The target was dynein light chain Tctex-type 1 from Colpodellida.

Target sequence: MTASFSSLKEPTNRIVKQTLDSVLGNVSYSPKEVQNWVDTVSQAILDKMQDLSDGFKYVVTATILQRSNAGFHLSTTCYWDYNHDGSVTFRWENKSMHAIVTVLGIAI

Starting binder sequence: MSEEEAIEFLKNMFQQAKENAEKGNSVAFQVAFTDGGAFTFKFDPDDEEVEEELEEILKALRKLLSS

Modelled complex:
Amino acid sequence: MTASFSSLKEPTNRIVKQTLDSVLGNVSYSPKEVQNWVDTVSQAILDKMQDLSDGFKYVVTATILQRSNAGFHLSTTCYWDYNHDGSVTFRWENKSMHAIVTVLGIAI
Amino acid sequence: MSEEEAIEFLKNMFQQAKENAEKGNSVAFQVAFTDGGAFTFKFDPDDEEVEEELEEILKALRKLLSS
């Protein structure tokens, strides 16, 4: 009867993409606002995940990074795709910034 | 899922954000948990207080997993 996180991956991707598009899609990077943005994105995703399924504990991580000439690395190592647990990682960008979001689902 | 695996994930994400900031990028990072814990910060490569924030994040993770 317990759902596996694998069944949530497509809707989770959609939630994450839509949230990032909504919060960040029409703004340019601002050092004054970026902490508020990352908080808004993470909390909105967490709320939407709990609405999607209450059968999991969730951890949401979000990184926002200003586009620049500096080198950068954004990736994740996923070890959670077994049993009923799982994760989704989504990379996002616009003209002024990059973001990476991971949602980790831990079955109750 | 083991507590150890979840700890390693958060350490890796935290370290990634720190390393991007050390390359000169402006980086903001947050982790949020179902039970309401949340930790938001901008990385400063000269700021050693960042390691204390990781410890608080890991305490929140342990609390989540034990509930």

All structures and effects on binding described here were computed, not measured.

## Design 1: L64D

L64D, in the binder's second helix, was predicted to bind far worse than the starting design. Leucine had rested against target K57 and made a backbone hydrogen bond to it. Aspartate kept only the bond and formed no salt bridge, which suggests that the nonpolar stem of K57 suits a hydrophobic neighbor better than a short, charged one.

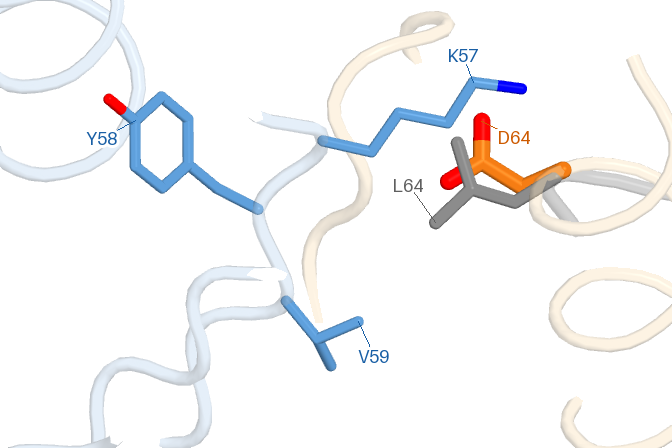
L64D beside target K57, Y58 and V59, with the old side chain gray, the new one orange and target residues blue. These views use one predicted model apiece and draw its polar contacts as dashes; only those that persist from model to model count as bonds in the text.

## Design 2: T34S

With T34S, in the loop after the binder's first strand, the modelled interaction got stronger. Serine kept threonine's hydrogen bonds to the backbone of target Y58, traded contact with K57 for contact with Y58, and added a backbone hydrogen bond to Q50. Shedding a methyl group may have let the loop settle more closely. This became the best design so far.

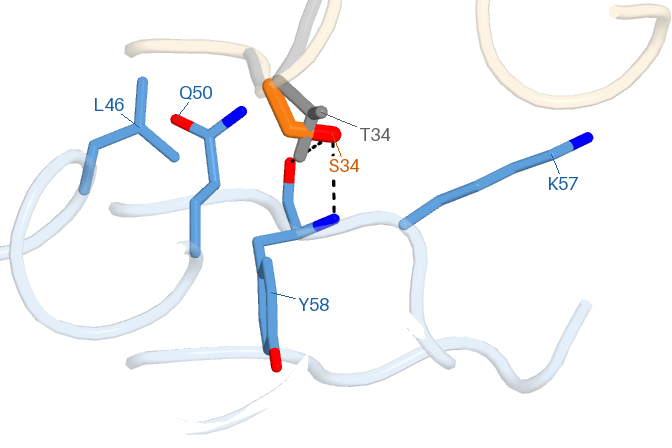
T34S with target L46, Q50, K57 and Y58.

## Design 3: A6V, S26G, L64A

Together, A6V, S26G and L64A were expected to reduce affinity greatly. In the binder's first helix, V6 added target L104 to an existing contact with W80. Loop residue G26 lost serine's contacts with target Y29, and A64 no longer lay against target K57. That last loss echoed L64D, though the three effects could not be separated.

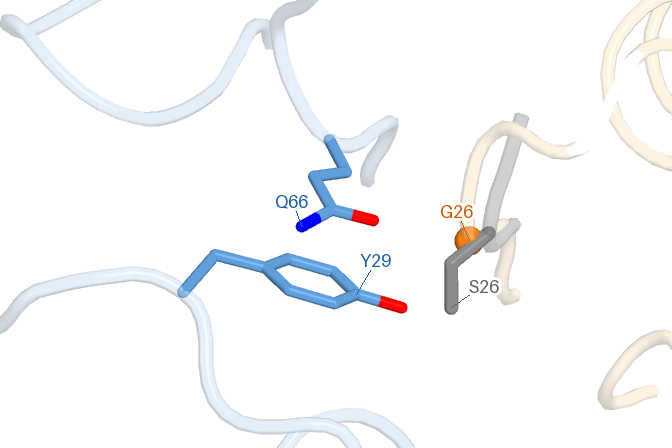
S26G with target Y29 and Q66.

## Design 4: F9L, N25R, S34F

The combination of F9L, N25R and S34F was predicted to impair binding severely. On the first helix, F9 had spanned target T61, T102 and L104, whereas the smaller leucine reached only T102. Loop residue R25 kept asparagine's hydrogen bonds but touched target F72 instead of L65. F34, lacking a hydroxyl, lost the side-chain bond to the backbone of target Y58. Any of these could have contributed.

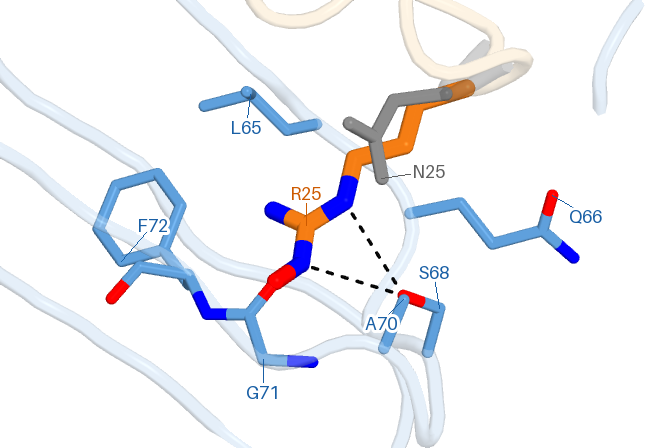
N25R with target L65, S68, G71 and F72.

## Design 5: S67N

S67N, at the binder's C-terminus, left predicted binding about the same. Serine's backbone had hydrogen-bonded to target K57, while asparagine only grazed it, so that terminal bond appeared dispensable. The substitution was not kept.

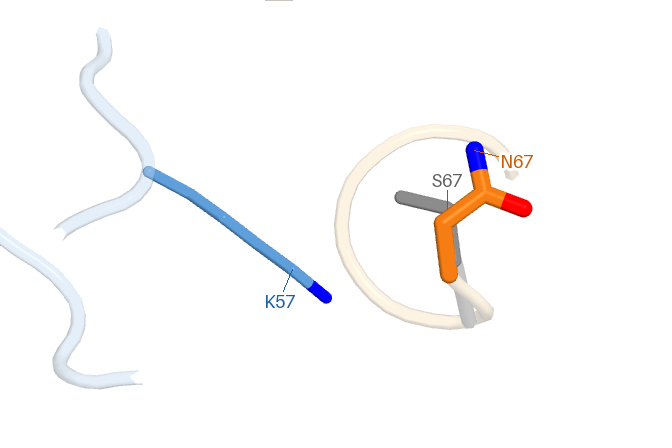
S67N next to target K57.

## Design 6: F9L, S34N, K42R

The modelled interaction became much weaker with F9L, S34N and K42R. L9 again covered less of the target's sheet, this time touching only L104. N34 kept the bonds to target Y58 but lost the one to Q50, and R42, on the second strand, lost lysine's contact with target V34. Both designs containing F9L fared badly, but both also enlarged residue 34, leaving the cause uncertain.

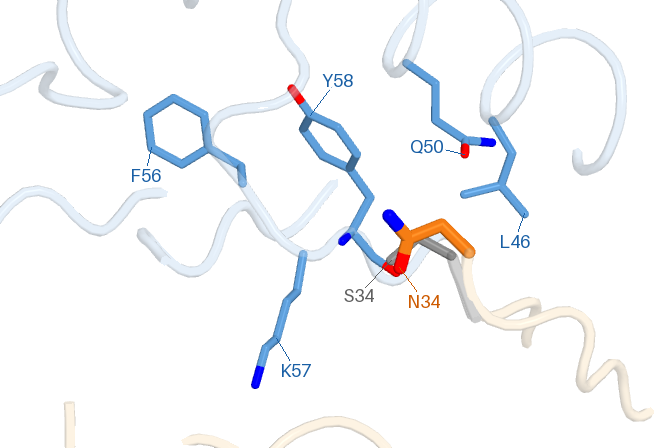
S34N with target Q50, K57 and Y58.

## Design 7: M1L, E5D, Q16R

M1L, E5D and Q16R were jointly predicted to diminish binding. At the N-terminus, leucine preserved methionine's contacts and added target L104. In the first helix, the shorter D5 lost glutamate's contacts with target W80 and Y82. R16 still touched target H73 but gave up L74 and the hydrogen bond to the S75 backbone. The helix losses seemed the likelier cause.

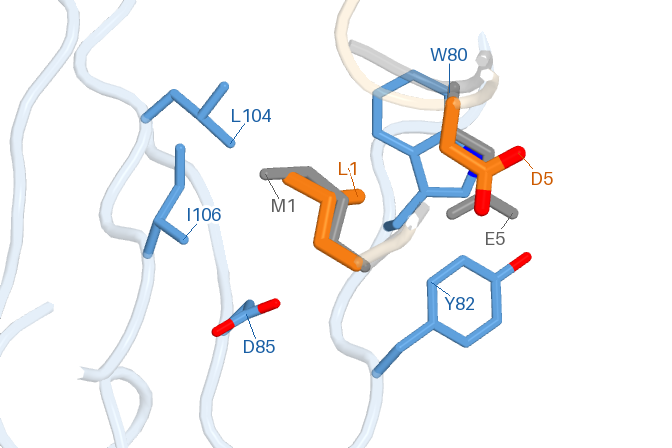
M1L and E5D with target W80, Y82, D85, L104 and I106.

## Design 8: S26T, F33Y, T40S

Expected affinity hardly changed with S26T, F33Y and T40S, and they were not kept. T26 only brushed target Y29 and Q66, to which serine had hydrogen-bonded. On the first strand, Y33 lay against target V59 as phenylalanine had, and on the second, S40 hydrogen-bonded to target Q35 instead of D39. The bonds of binder residue 26 thus seemed less than essential.

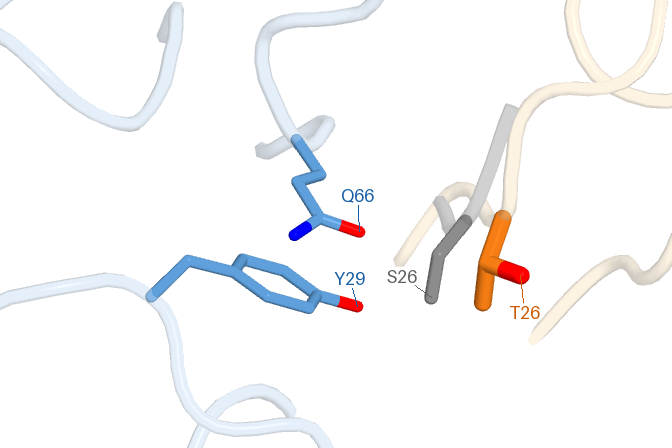
S26T with target Y29 and Q66.

## Design 9: Q16A

Q16A alone was predicted to bind worse. Glutamine had reached from the first helix to target H73 and L74 and hydrogen-bonded to the backbone of S75, whereas alanine scarcely reached L74. Since arginine had also lost that bond, an amide of glutamine's length probably suits this exposed stretch of target backbone.

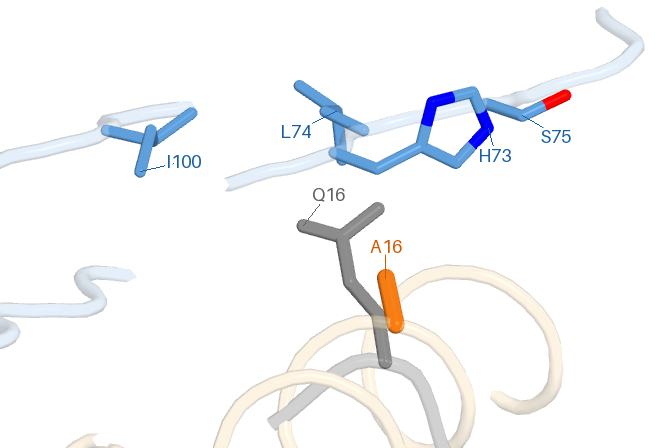
Q16A with target H73, L74 and S75.

## Design 10: A17N

A17N, in the first helix, had little predicted effect and was not kept. Asparagine turned alanine's marginal contact with target T63 into a hydrogen bond. However, binder E5, Q16 and N25 each lost a contact, which may have cancelled any gain.

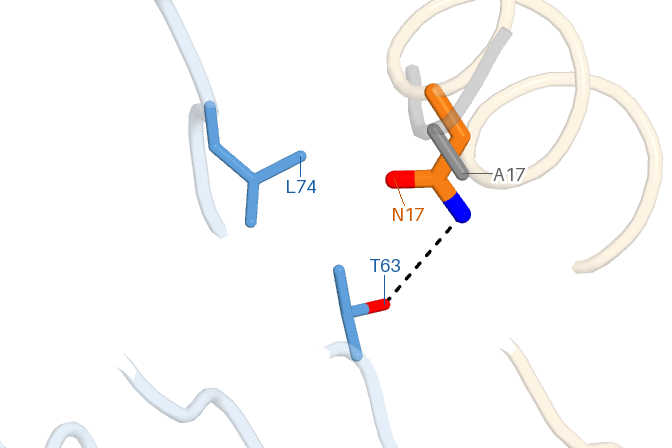
A17N with target T63 and L74.

## Design 11: S2V

With S2V, near the N-terminus, modelled binding stayed roughly level. Serine had been just within reach of target W80, and valine nestled against both W80 and I106. The contacts did not explain why this hydrophobic match brought no benefit, and it was not carried forward.

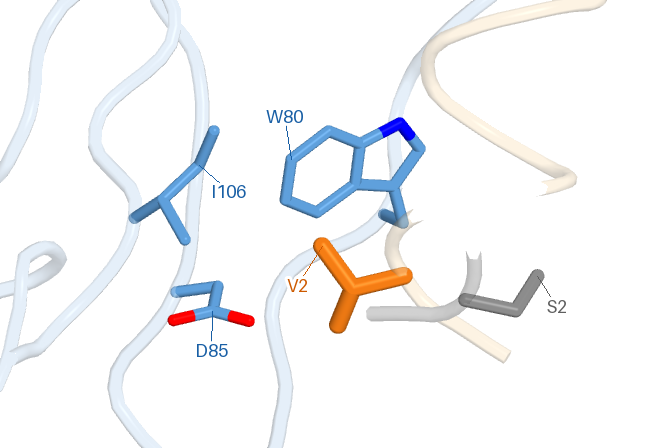
S2V with target W80, D85 and I106.

## Design 12: A6Y, S26E, F33L

A6Y, S26E and F33L made no appreciable difference to predicted binding and were set aside. Y6 left target W80 to touch L104 and I106 and hydrogen-bond to D85. E26 retained bonds to target Y29 and Q66, while L33 largely lost phenylalanine's contact with target V59. Gains at binder position 6 may have offset the loss at 33.

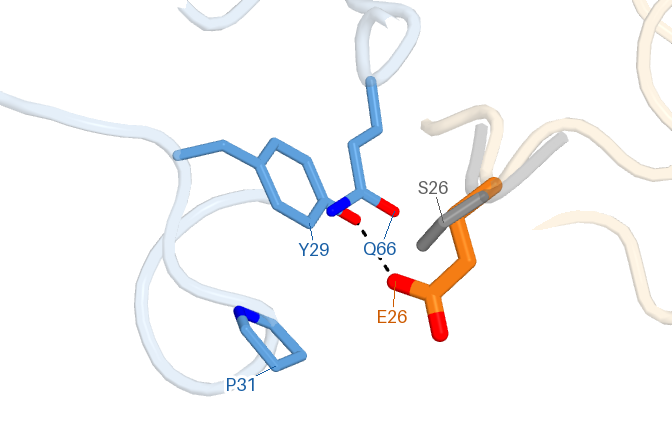
S26E with target Y29, P31 and Q66.

## Design 13: F29L, Q30P, F33N

F29L, Q30P and F33N, all in the first strand, were predicted to bind far worse, and no reliable bound arrangement emerged. Previously, F29 and F33 had contacted target T61 and V59, and Q30 had paired with the backbone of target A62 and hydrogen-bonded to D39. Proline lacks a backbone NH and plausibly broke the strand pairing, although removing both aromatic rings may also have mattered.

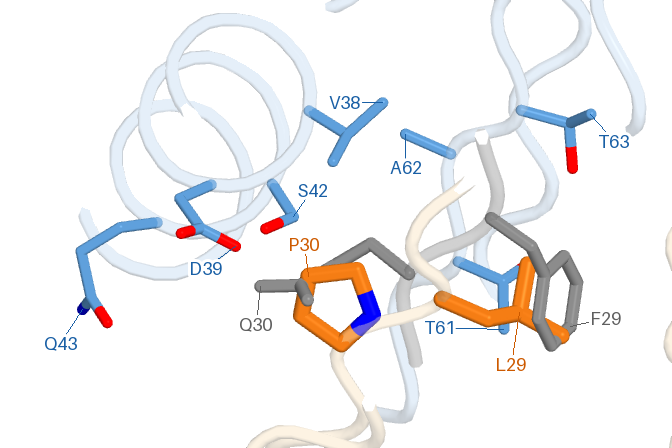
Q30P and F29L with target V38, D39, T61 and A62.

## Design 14: A28Y, Q30G, A38R

A28Y, Q30G and A38R were predicted to improve binding, giving a new best design so far. On the first strand, Y28 extended alanine's contact with target V34 to Q35. G30 gave up glutamine's contacts with target V38 and D39 but, retaining a backbone NH, stayed paired with A62. On the second strand, R38 formed a salt bridge with target D39 and a hydrogen bond to Q43, which alanine had hardly reached. The larger side chains may have engaged the target's helix better, but no substitution was tested alone.

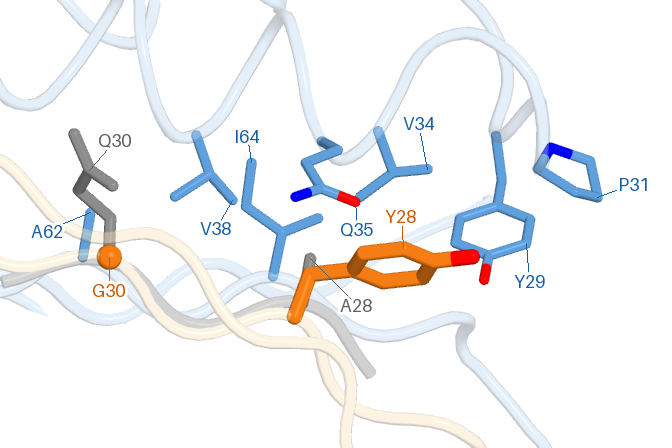
A28Y and Q30G with target V34, Q35, V38, A62 and I64.

## Design 15: M13Y, F29Q, V31S

The modelled interaction got weaker with M13Y, F29Q and V31S. On the first helix, methionine had touched target T102, and tyrosine added hydrogen bonds to target T61, T63 and I100. Q29 and S31 replaced nonpolar side chains facing target T61 and bonded to T63 and T61, respectively. The new bonds may not have repaid the cost of burying polar groups against the sheet.

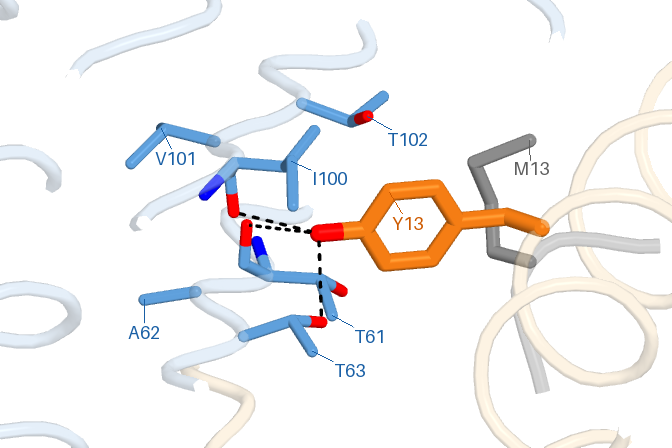
M13Y with target T61, T63, I100 and T102.

## Design 16: N20Q, Y28F, R38M

Predicted affinity was about unchanged by N20Q, Y28F and R38M, which were not kept. Helix residue Q20 lost asparagine's bond to the backbone of target H73 but gained contact with L65. F28 reproduced tyrosine's contacts, and M38 lay against target D39 and Q43 without polar bonds. Neither the tyrosine hydroxyl nor the salt bridge therefore seemed essential.

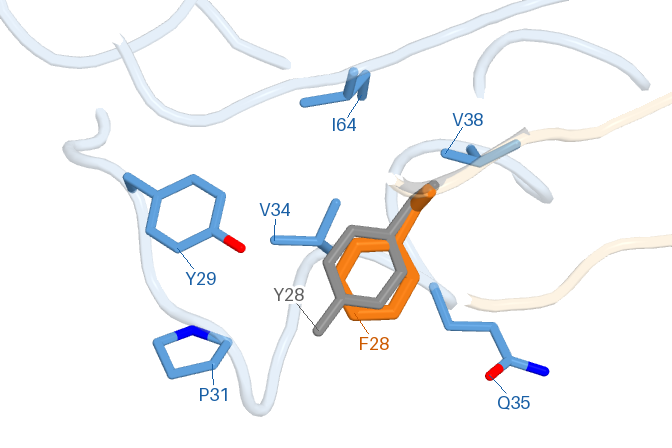
Y28F with target V34, Q35 and I64.

## Design 17: M13H, K23M, F43M

M13H, K23M and F43M were expected to enhance affinity and were carried forward. In the first helix, H13 kept methionine's contact with target T102 and added a hydrogen bond to it. M23 settled against target G71 and F72, which lysine had only skimmed, perhaps because an uncharged chain suits that nonpolar patch. Binder loop residue 43 made no lasting contact before or after. The gain could not be assigned to any one substitution.

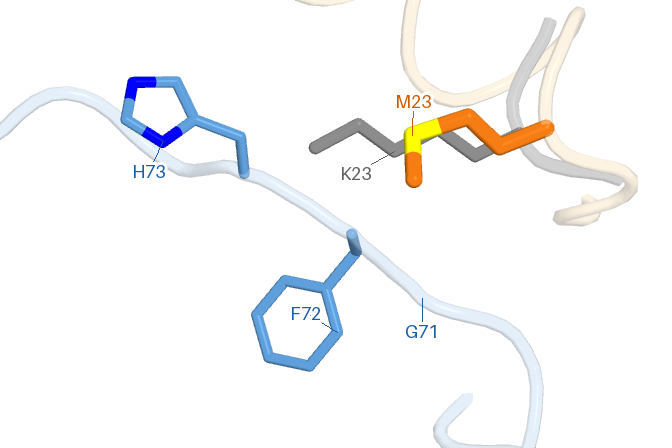
K23M with target G71, F72 and H73.

## Design 18: T40G

T40G left the modelled interaction about as strong as before and was not kept. Threonine had lain against target Q35, V38 and D39, hydrogen-bonding to Q35 and D39, and glycine lost nearly all of this. A new backbone bond from binder F41 to target Q35 may have compensated.

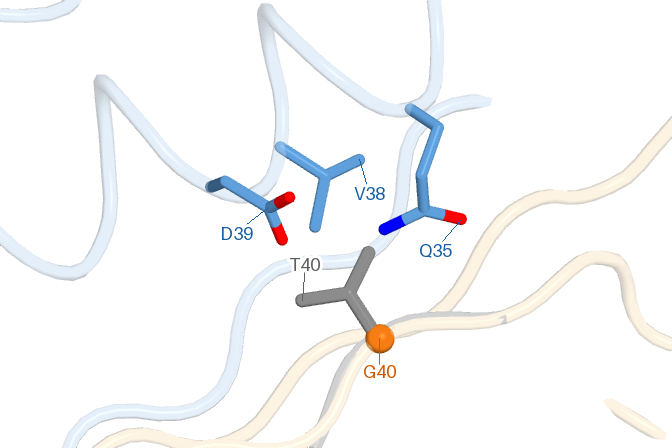
T40G with target Q35, V38 and D39.

## What the target wants

Design 17 was the best overall and was predicted to bind far better than the start. It carried M13H, K23M, A28Y, Q30G, T34S, A38R and F43M.

Final binder sequence: MSEEEAIEFLKNHFQQAKENAEMGNSVYFGVAFSDGGRFTFKMDPDDEEVEEELEEILKALRKLLSS

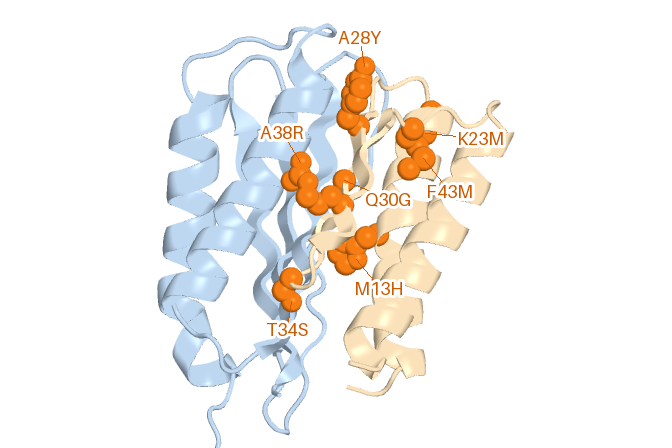
The final complex, with the target pale blue, the binder pale orange and side chains that differ from the start as orange spheres.

The predictions favor a binder strand whose residues 28, 30, 32 and 34 pair with the backbone of target I64, A62, V60 and Y58. Serine was preferred at binder position 34. An aromatic ring at 28 and a long side chain at 38 suited the target's helix, alongside glycine at 30, though these arrived together.

Elsewhere on the binder, single substitutions supported leucine at 64 against target K57 and glutamine at 16 for the backbone of target S75. Combined substitutions gave less certain support to phenylalanine at 9 over target T102 and L104, histidine at 13 beside T102, methionine at 23 against F72, and nonpolar residues at 29 and 31 near T61.

The predictions argue against proline in the pairing strand and against aspartate at 64 or alanine at 16. More tentatively, they disfavor larger residues at 34 and polar replacements at 29 and 31. Binder positions 2, 17, 40 and 67 tolerated the changes tried, and extra contacts alone did not reliably improve predicted binding.